User: The target is the potassium binding protein Kbp from Chloroflexota.

Target sequence: MLVQRITGDPDTVRATLDDLVEANLRFLADSEPPAPEPQLYTVQSGDSLSRIALQVYGQASLWTIIFEANRDVLSDPSLIRPGQVLVIPPKPA

Starting nanobody, numbered sequentially along the chain: DVQLQASGGGSVQAGGSLRLSCVASQNIRRFYYMGWYRQVPGSQRERVALIAGSETQYAGSVEGRFTISRDNAKNSIYLQMNNLKPEDSAVYYCRANDGKGYWGQGTQVTVSS

Predicted structure:
């Protein structure tokens, strides 16, 4: 434990914890994927592009990014079918 | 401006092999995916093979016979086509997508029985 009870200076403790958190996030980013890369997603029963976007990006409103990347197989964003394979672009910054 | 140049088509007997190449004018690492598509007259283009990041996907009719690959240093993708059948005859196109879709010129593949 960085702090057993460094009781006199909470700002120093907080700064140290923030540094440790940041270091762990950098390590995870470096050991996880080398860079965000697209994924393939197989459409499931009951899916919509917005539901898929919520699932893969955490934001349903990003469905348009999935639609535009898949115009080779999608002409209408509401007409996806189970078993269809879609490219999921990396989440925008 | 993205340009894609497909080559390697030709005529071959059933059971034969061909290797298609597609060279991009831009660094292909920019693309979310690249792929090969084919079209016979009067039909829609069919997605044949796709490479997206480290993942690949194939049409069921070509799985086990065709292999897509990528060489980032040469800004190229390839389609190795083995055990070719007459129904594989088509114009083959490469595609890249970085949020916009880009198509190459076609290259004709003709497989004789």
């Amino acid at each position: 434990m960085l702090v057993q009870r460094i009781t006199g200076d909470p700002d120093t403790v907080r700064a140290t914890l923030d540094d440790l958190v940041e270091a762990n996030l950098r390590f995870l980013a470096d050991s996880e994927p080398p860079a965000p890369e697209p994924q393939l997603y197989t459409v499931q029963s009951g899916d919509s592009l917005s539901r898929i976007a919520l699932q893969v990006y955490g934001q349903a409103s990003l469905w348009t990014i999935i639609f535009e990347a898949n115009r080779d197989v999608l002409s209408d964003p509401s007409l996806i079918r189970p078993g269809q394979v879609l490219v999921i672009p990396p989440k925008p910054a | 401006d993205v340009q894609l140049q497909a080559s390697g088509g030709g005529s071959v007997q059933a059971g034969g092999s061909l290797r298609l190449s597609c060279v991009a004018s831009q660094n292909i690492r920019r693309f979310y995916y690249m792929g090969w598509y084919r079209q016979v007259p009067g039909s829609q283009r069919e997605r044949v093979a796709l490479i997206a990041g480290s993942e690949t996907q194939y049409a069921g009719s070509v799985e086990g016979r065709f292999t897509i690959s990528r060489d980032n240093a040469k800004n190229s993708i390839y389609l190795q086509m083995n055990n070719l059948k007459p129904e594989d005859s088509a114009v083959y196109y490469c595609r890249a997508n970085d949020g916009k879709g880009y198509w190459g010129q076609g290259t004709q593949v003709t497989v004789s029985s």

Reply: All structures and binding effects here come from computational prediction, not laboratory measurement.

User: Step 1 changes the binder's Y to R at position 33, A to P at 52, R to N at 95 and N to H at 97. What happens?

Reply: This is predicted to be very damaging, and no reliable pose emerges. In the starting design, our reference, Y33 hydrogen-bonds to the target's D72 and A69 backbone, while R95 rests against target D72. Replacing both may undermine that patch, though no change is isolated.

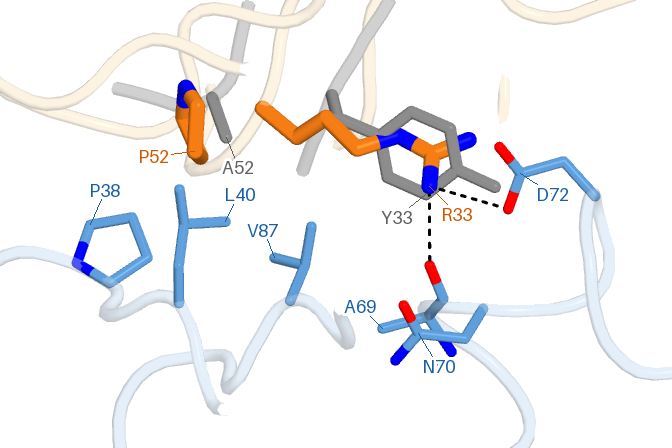
Changes at binder positions 33 and 52 near target L40, A69 and D72, with old side chains gray, new ones orange and target residues blue. These views use one predicted model apiece and draw its polar contacts as dashes; the text goes by what most predictions agree on, which may be fewer bonds.

User: What about L to M at position 50 and Q to M at 57?

Reply: Predicted binding is much weaker, without a dependable pose. The binder's L50 and Q57 cover V87 and V85 on a target strand. Methionine is hydrophobic like those valines, but perhaps too flexible here.

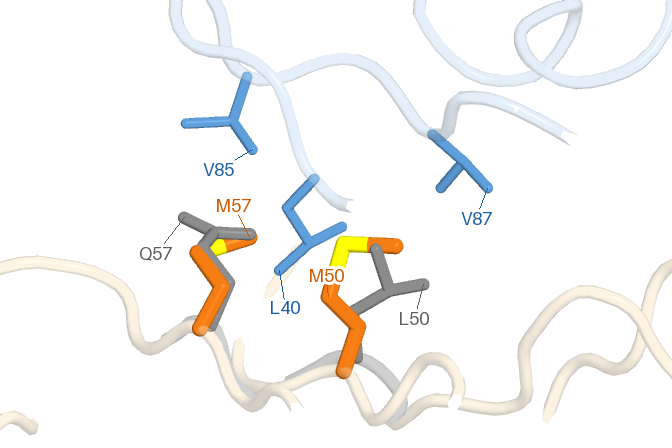
Methionines at binder positions 50 and 57 beside target V85 and V87.

User: And G to K at position 53 with N to Y at 97?

Reply: The modelled interaction gets weaker. The binder's K53 gains a backbone hydrogen bond to target Q39, and Y97 meets target A69. However, the pose shifts and binder Y33 loses its bonds to target A69 and D72, which may outweigh the gains.

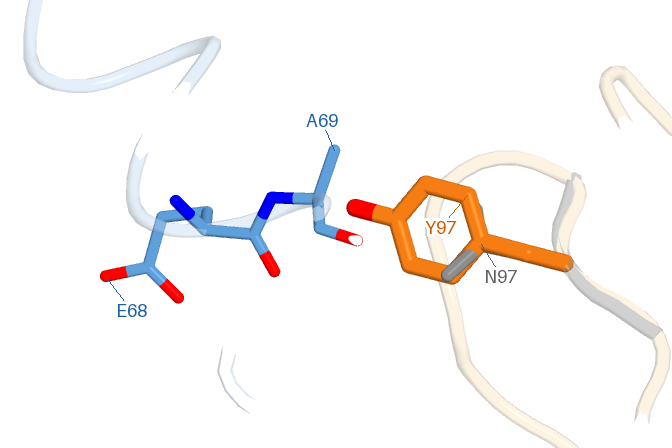
N to Y at binder position 97 beside target E68 and A69, with the old binder laid onto the new pose.

User: Step 4 changes A to S at position 52, E to P at 55, T to S at 56 and Q to R at 57.

Reply: This is predicted to destabilize the complex greatly, leaving its arrangement uncertain. These CDR2 residues face the target's L40 and V85, with binder E55 bonding to the L40 backbone. Proline could distort the loop, but the other changes may also contribute.

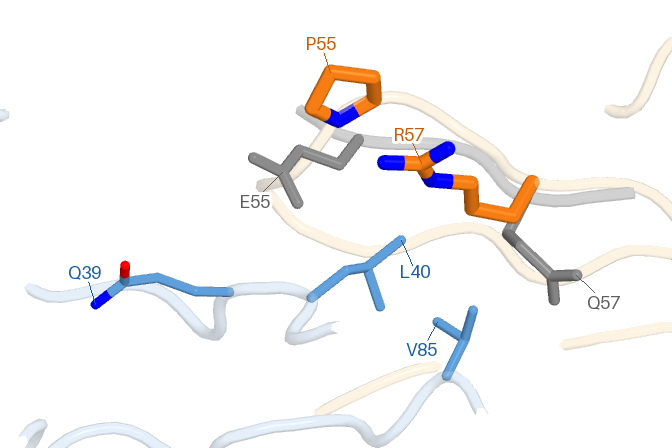
Changes at binder positions 55 and 57 near target L40 and V85, with the variant laid onto the earlier pose.

User: How about A to L at position 52 and E to Y at 55?

Reply: That is expected to be a much weaker binder, with no trustworthy pose. Both original residues touch target L40, so enlarging them together might crowd it.

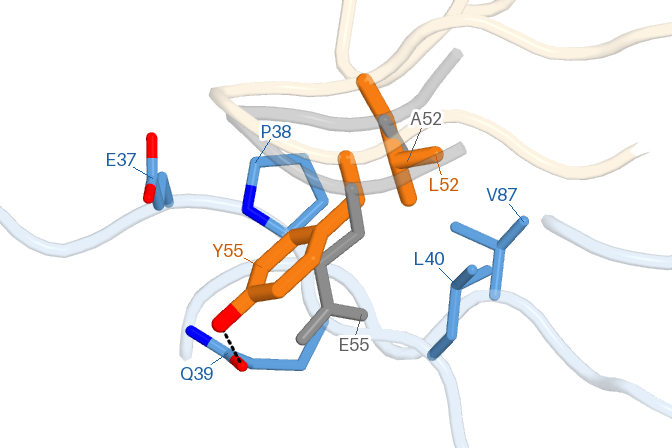
Leucine 52 and tyrosine 55 of the binder near target P38, Q39 and L40.

User: What do L to M at position 50 and E to S at 55 do?

Reply: Predicted binding is weaker. The binder's M50 reaches target L40 as well as V87. Its S55 still touches L40 but lacks glutamate's hydrogen bond to that backbone, plausibly because serine is too short.

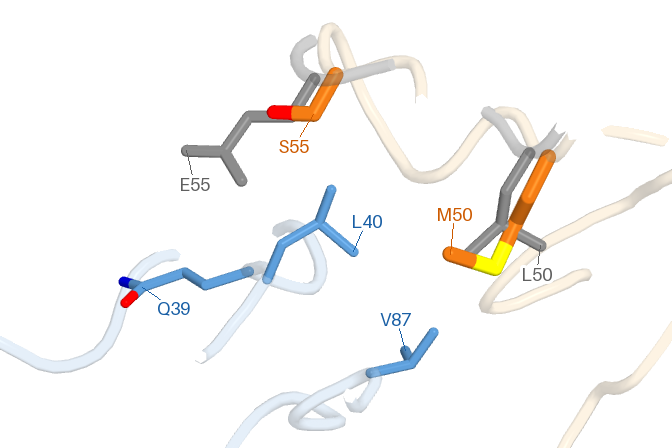
Methionine 50 and serine 55 of the binder near target L40 and V87.

User: Step 7 changes Y to V at position 32 and L to G at 50.

Reply: The pair is predicted to be severely damaging, and the binder cannot be placed reliably. In the reference, Y32 lies against target P89 and P90, and L50 against target V87. Glycine leaves no side chain to cover that valine, a possible cause.

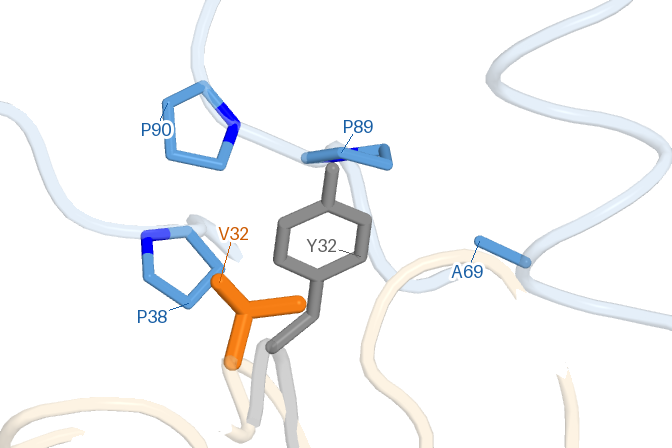
Y to V at binder position 32 near target P89 and P90, with the variant laid onto the earlier pose.

User: And E to Q at position 55 with N to Y at 97?

Reply: This is predicted to be advantageous and becomes the reference. Where N97 only grazed the target's helical E68 and A69, Y97 lies against both and hydrogen-bonds to their backbone. Binder Q55 still touches target L40 but bonds to the P38 backbone, and binder S54 gains a backbone bond to target E37. Removing a negative charge near E37 may help, though the credit is shared.

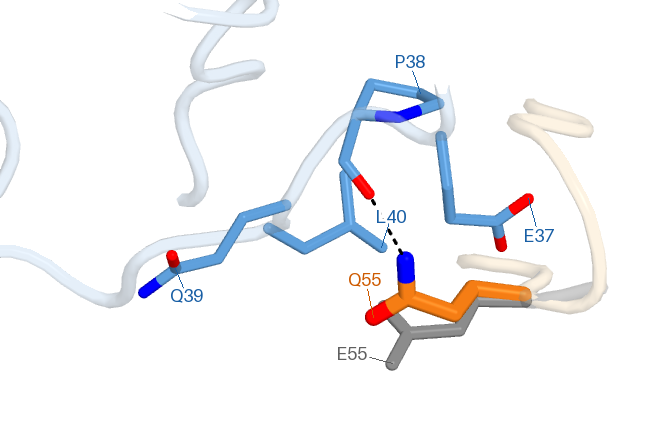
E to Q at binder position 55 near target E37, P38 and L40, with the old binder laid onto the new pose.

User: What follows from S to Y at position 54 and Y to N at 97?

Reply: The modelled interaction gets much weaker, and the pose moves. Binder S54 bonded to target E37, whereas Y54 finds no lasting contact, and N97 only brushes target E68 and A69. Giving up both attachments probably explains it.

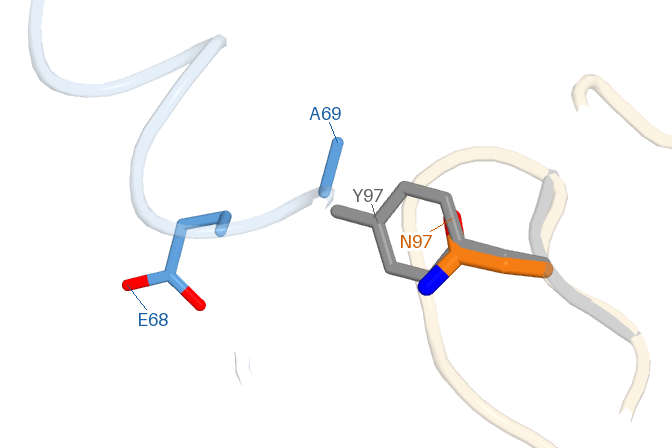
Y to N at binder position 97 beside target E68 and A69, with the old binder laid onto the new pose.

User: Step 10 changes Y to R at position 33 and G to S at 53.

Reply: Predicted binding is far weaker, with no settled pose. The binder's G53 hardly touched the target, while its Y33 ring covered target V87. As in step 1, charged arginine may suit that hydrophobic spot poorly.

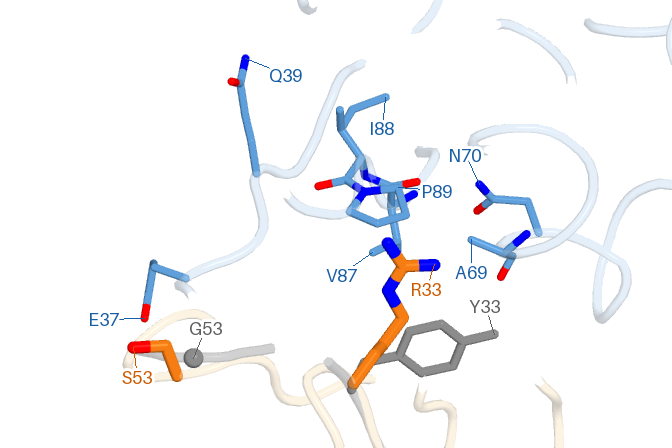
Changes at binder positions 33 and 53 near target E37, A69 and V87, with the variant laid onto the earlier pose.

User: What about G to F at position 53 and Y to V at 97?

Reply: These are predicted to destabilize the complex severely, and no credible pose results. Valine cannot supply tyrosine's hydroxyl or reach toward target E68 and A69, and phenylalanine may crowd target E37 and P38.

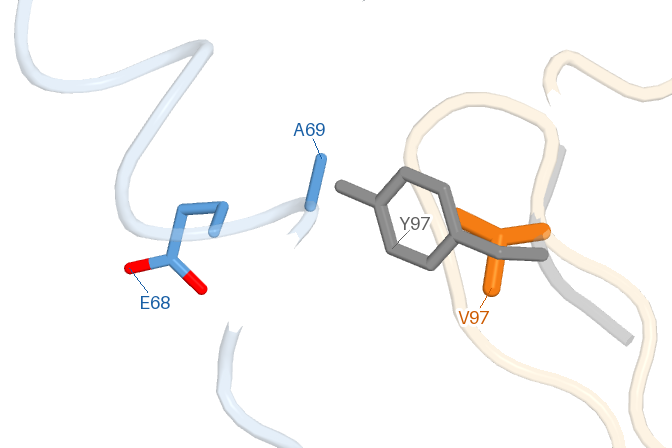
Y to V at binder position 97 beside target E68 and A69.

User: Step 12 changes R to S at position 29, G to K at 53, Q to E at 55 and G to Y at 99.

Reply: This is expected to be a much weaker binder. Its S29 and Y99 make no persistent contact, while K53 and E55 form bonds with target E37 and L40, respectively. But the pose shifts, pulling binder Y32 off target P89 and P90 and breaking binder Y33's bond to target A69, which may be the cost.

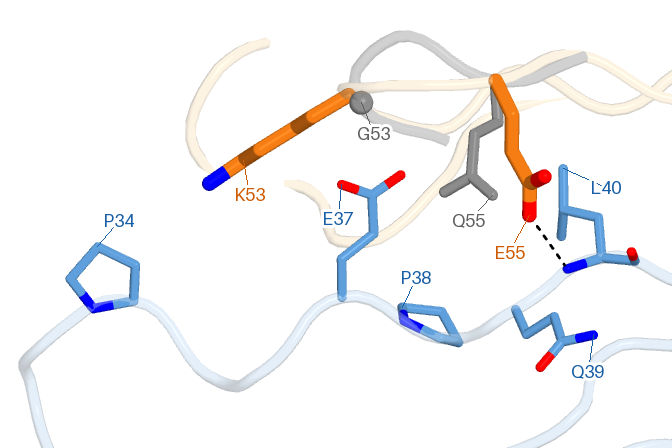
Changes at binder positions 53 and 55 near target E37 and L40, with the old binder laid onto the new pose.

User: And Y to F at position 32 with Q to L at 57?

Reply: They are predicted to be tolerated, with about equal binding, so the reference stays. Binder F32 keeps the contact with target P89 and P90, and L57 that with target V85. Neither site appears to need a polar group.

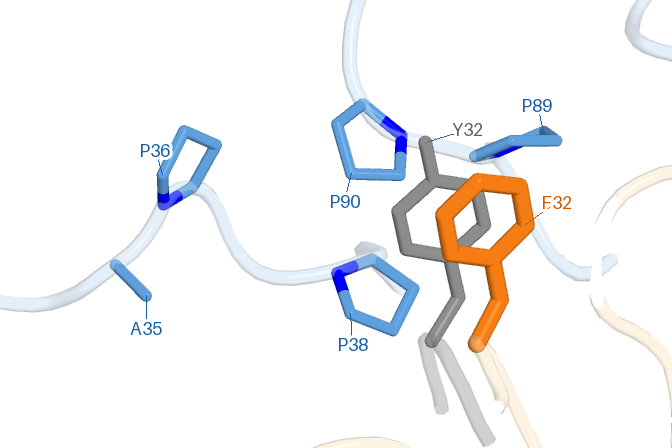
Y to F at binder position 32 near target P89 and P90.

User: Step 14 changes R to P at position 29, Y to L at 32, Y to I at 33 and S to G at 54.

Reply: The set is predicted to be highly damaging, leaving the pose unresolved. It removes the CDR1 rings facing target P89, P90 and V87, plus the serine hydroxyl facing target E37. Their separate effects cannot be distinguished.

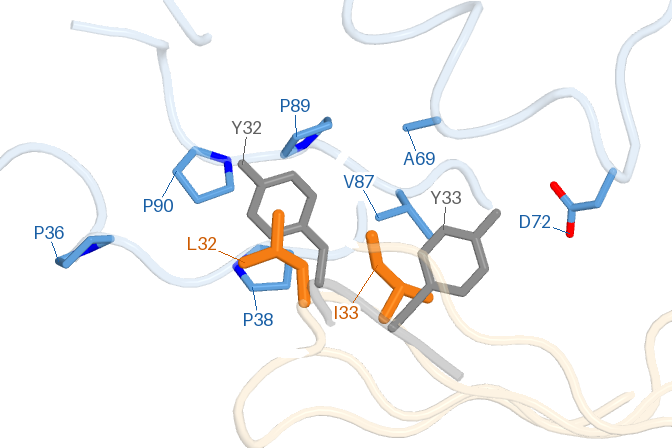
Leucine 32 and isoleucine 33 of the binder near target V87, P89 and P90.

User: How do Q to N at position 55 and Y to N at 97 fare?

Reply: The modelled interaction gets weaker. The shorter binder N55 still touches target L40 but loses the bond to the P38 backbone, and N97 again only skims target E68 and A69. Reach seems to matter at these sites.

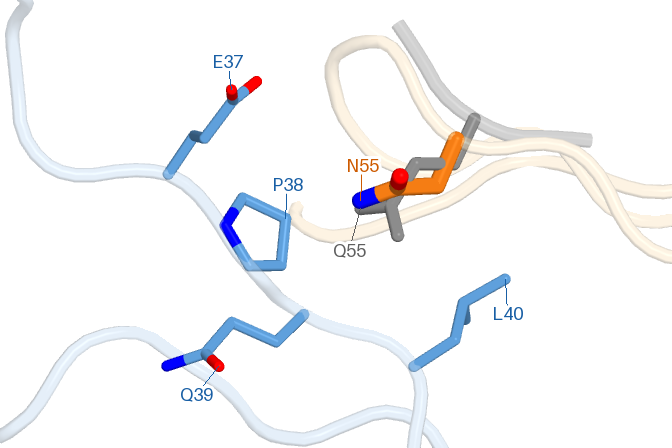
Q to N at binder position 55 near target P38 and L40.

User: What about R to Y at position 30 and Y to V at 32?

Reply: This is predicted to stabilize the complex and becomes the reference. Binder position 30 has no stable contact either way. Binder V32 touches target P38 and P89 instead of P89 and P90, while binder L50 and A52 gain contact with target V87 and P38. The smaller valine may allow a closer fit. It also appeared in step 7, which now casts suspicion on the glycine there.

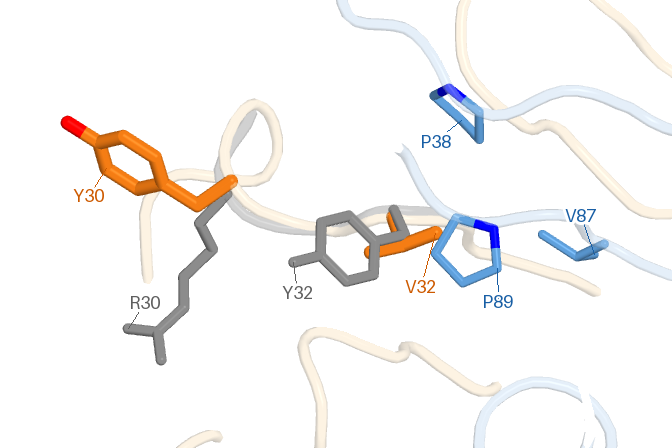
Changes at binder positions 30 and 32 with target P38, V87 and P89, the old binder laid onto the new pose.

User: And L to M at position 50 with A to L at 52?

Reply: Predicted binding is much weaker. Binder M50 keeps target V87, and L52 spreads across target P38, L40 and V87. Meanwhile binder V32 loses target P89, and Q55 no longer rests against target L40. The two new side chains may compete for room around V87.

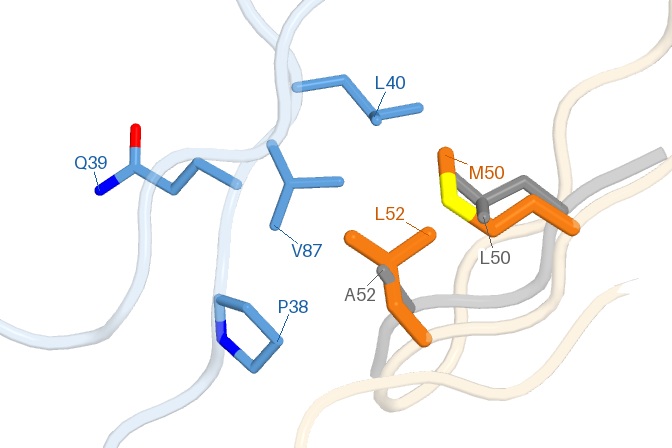
Methionine 50 and leucine 52 of the binder near target P38, L40 and V87.

User: Step 18 changes Y to F at position 33, A to L at 52, G to K at 53 and Q to W at 57.

Reply: This is expected to be a stronger binder and becomes the reference. Its F33 gives up the hydrogen bonds to target A69 and D72 but still covers V87, and its R95 gains a salt bridge to D72. Binder L52 now spans target P38, Q39 and L40, although L50 loses target V87. Binder K53 lies against the target's acidic E37, and W57 against V85. Broader hydrophobic contact and complementary charge plausibly help, but L52 and K53 also appeared in variants predicted to be weaker, so context seems important.

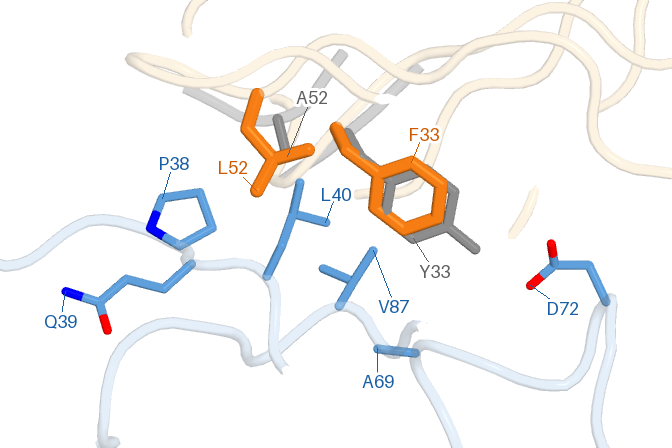
Phenylalanine 33 and leucine 52 of the binder near target P38, L40, D72 and V87.

User: Which design is best overall?

Reply: The one carrying steps 8, 16 and 18. Its predicted binding is far stronger than the starting design's, with a confidently modelled interface.

Final sequence: DVQLQASGGGSVQAGGSLRLSCVASQNIRYFVFMGWYRQVPGSQRERVALILKSQTWYAGSVEGRFTISRDNAKNSIYLQMNNLKPEDSAVYYCRAYDGKGYWGQGTQVTVSS

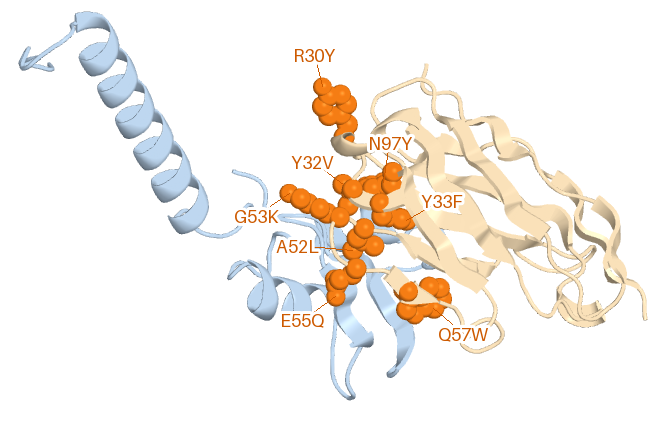
The whole final complex, with the target pale blue, the binder pale orange and side chains differing from the start as orange spheres.

User: What does this target want from a binder?

Reply: The predictions favor surrounding the target's D72 with the binder's Y37, R47 and R95, which supply hydrogen bonding and positive charge. Y37 and R47 were never varied, so only their contacts support them.

They also favor hydrophobic cover: a ring at binder position 33 over target V87, valine at 32 against target P38 and P89, leucine at 52 along target P38 to L40, and tryptophan at 57 over target V85. Binder Y97 reaches the target's E68 and A69 backbone, Q55 bonds to the backbone around target P38 to L40, and S54 and K53 meet target E37.

They disfavor variants that lose the ring at binder position 33, replace L50 or S54, shorten Q55 or give up Y97. Because changes always come in groups, these preferences are inferences, and bulky CDR2 residues appear to depend on their neighbours.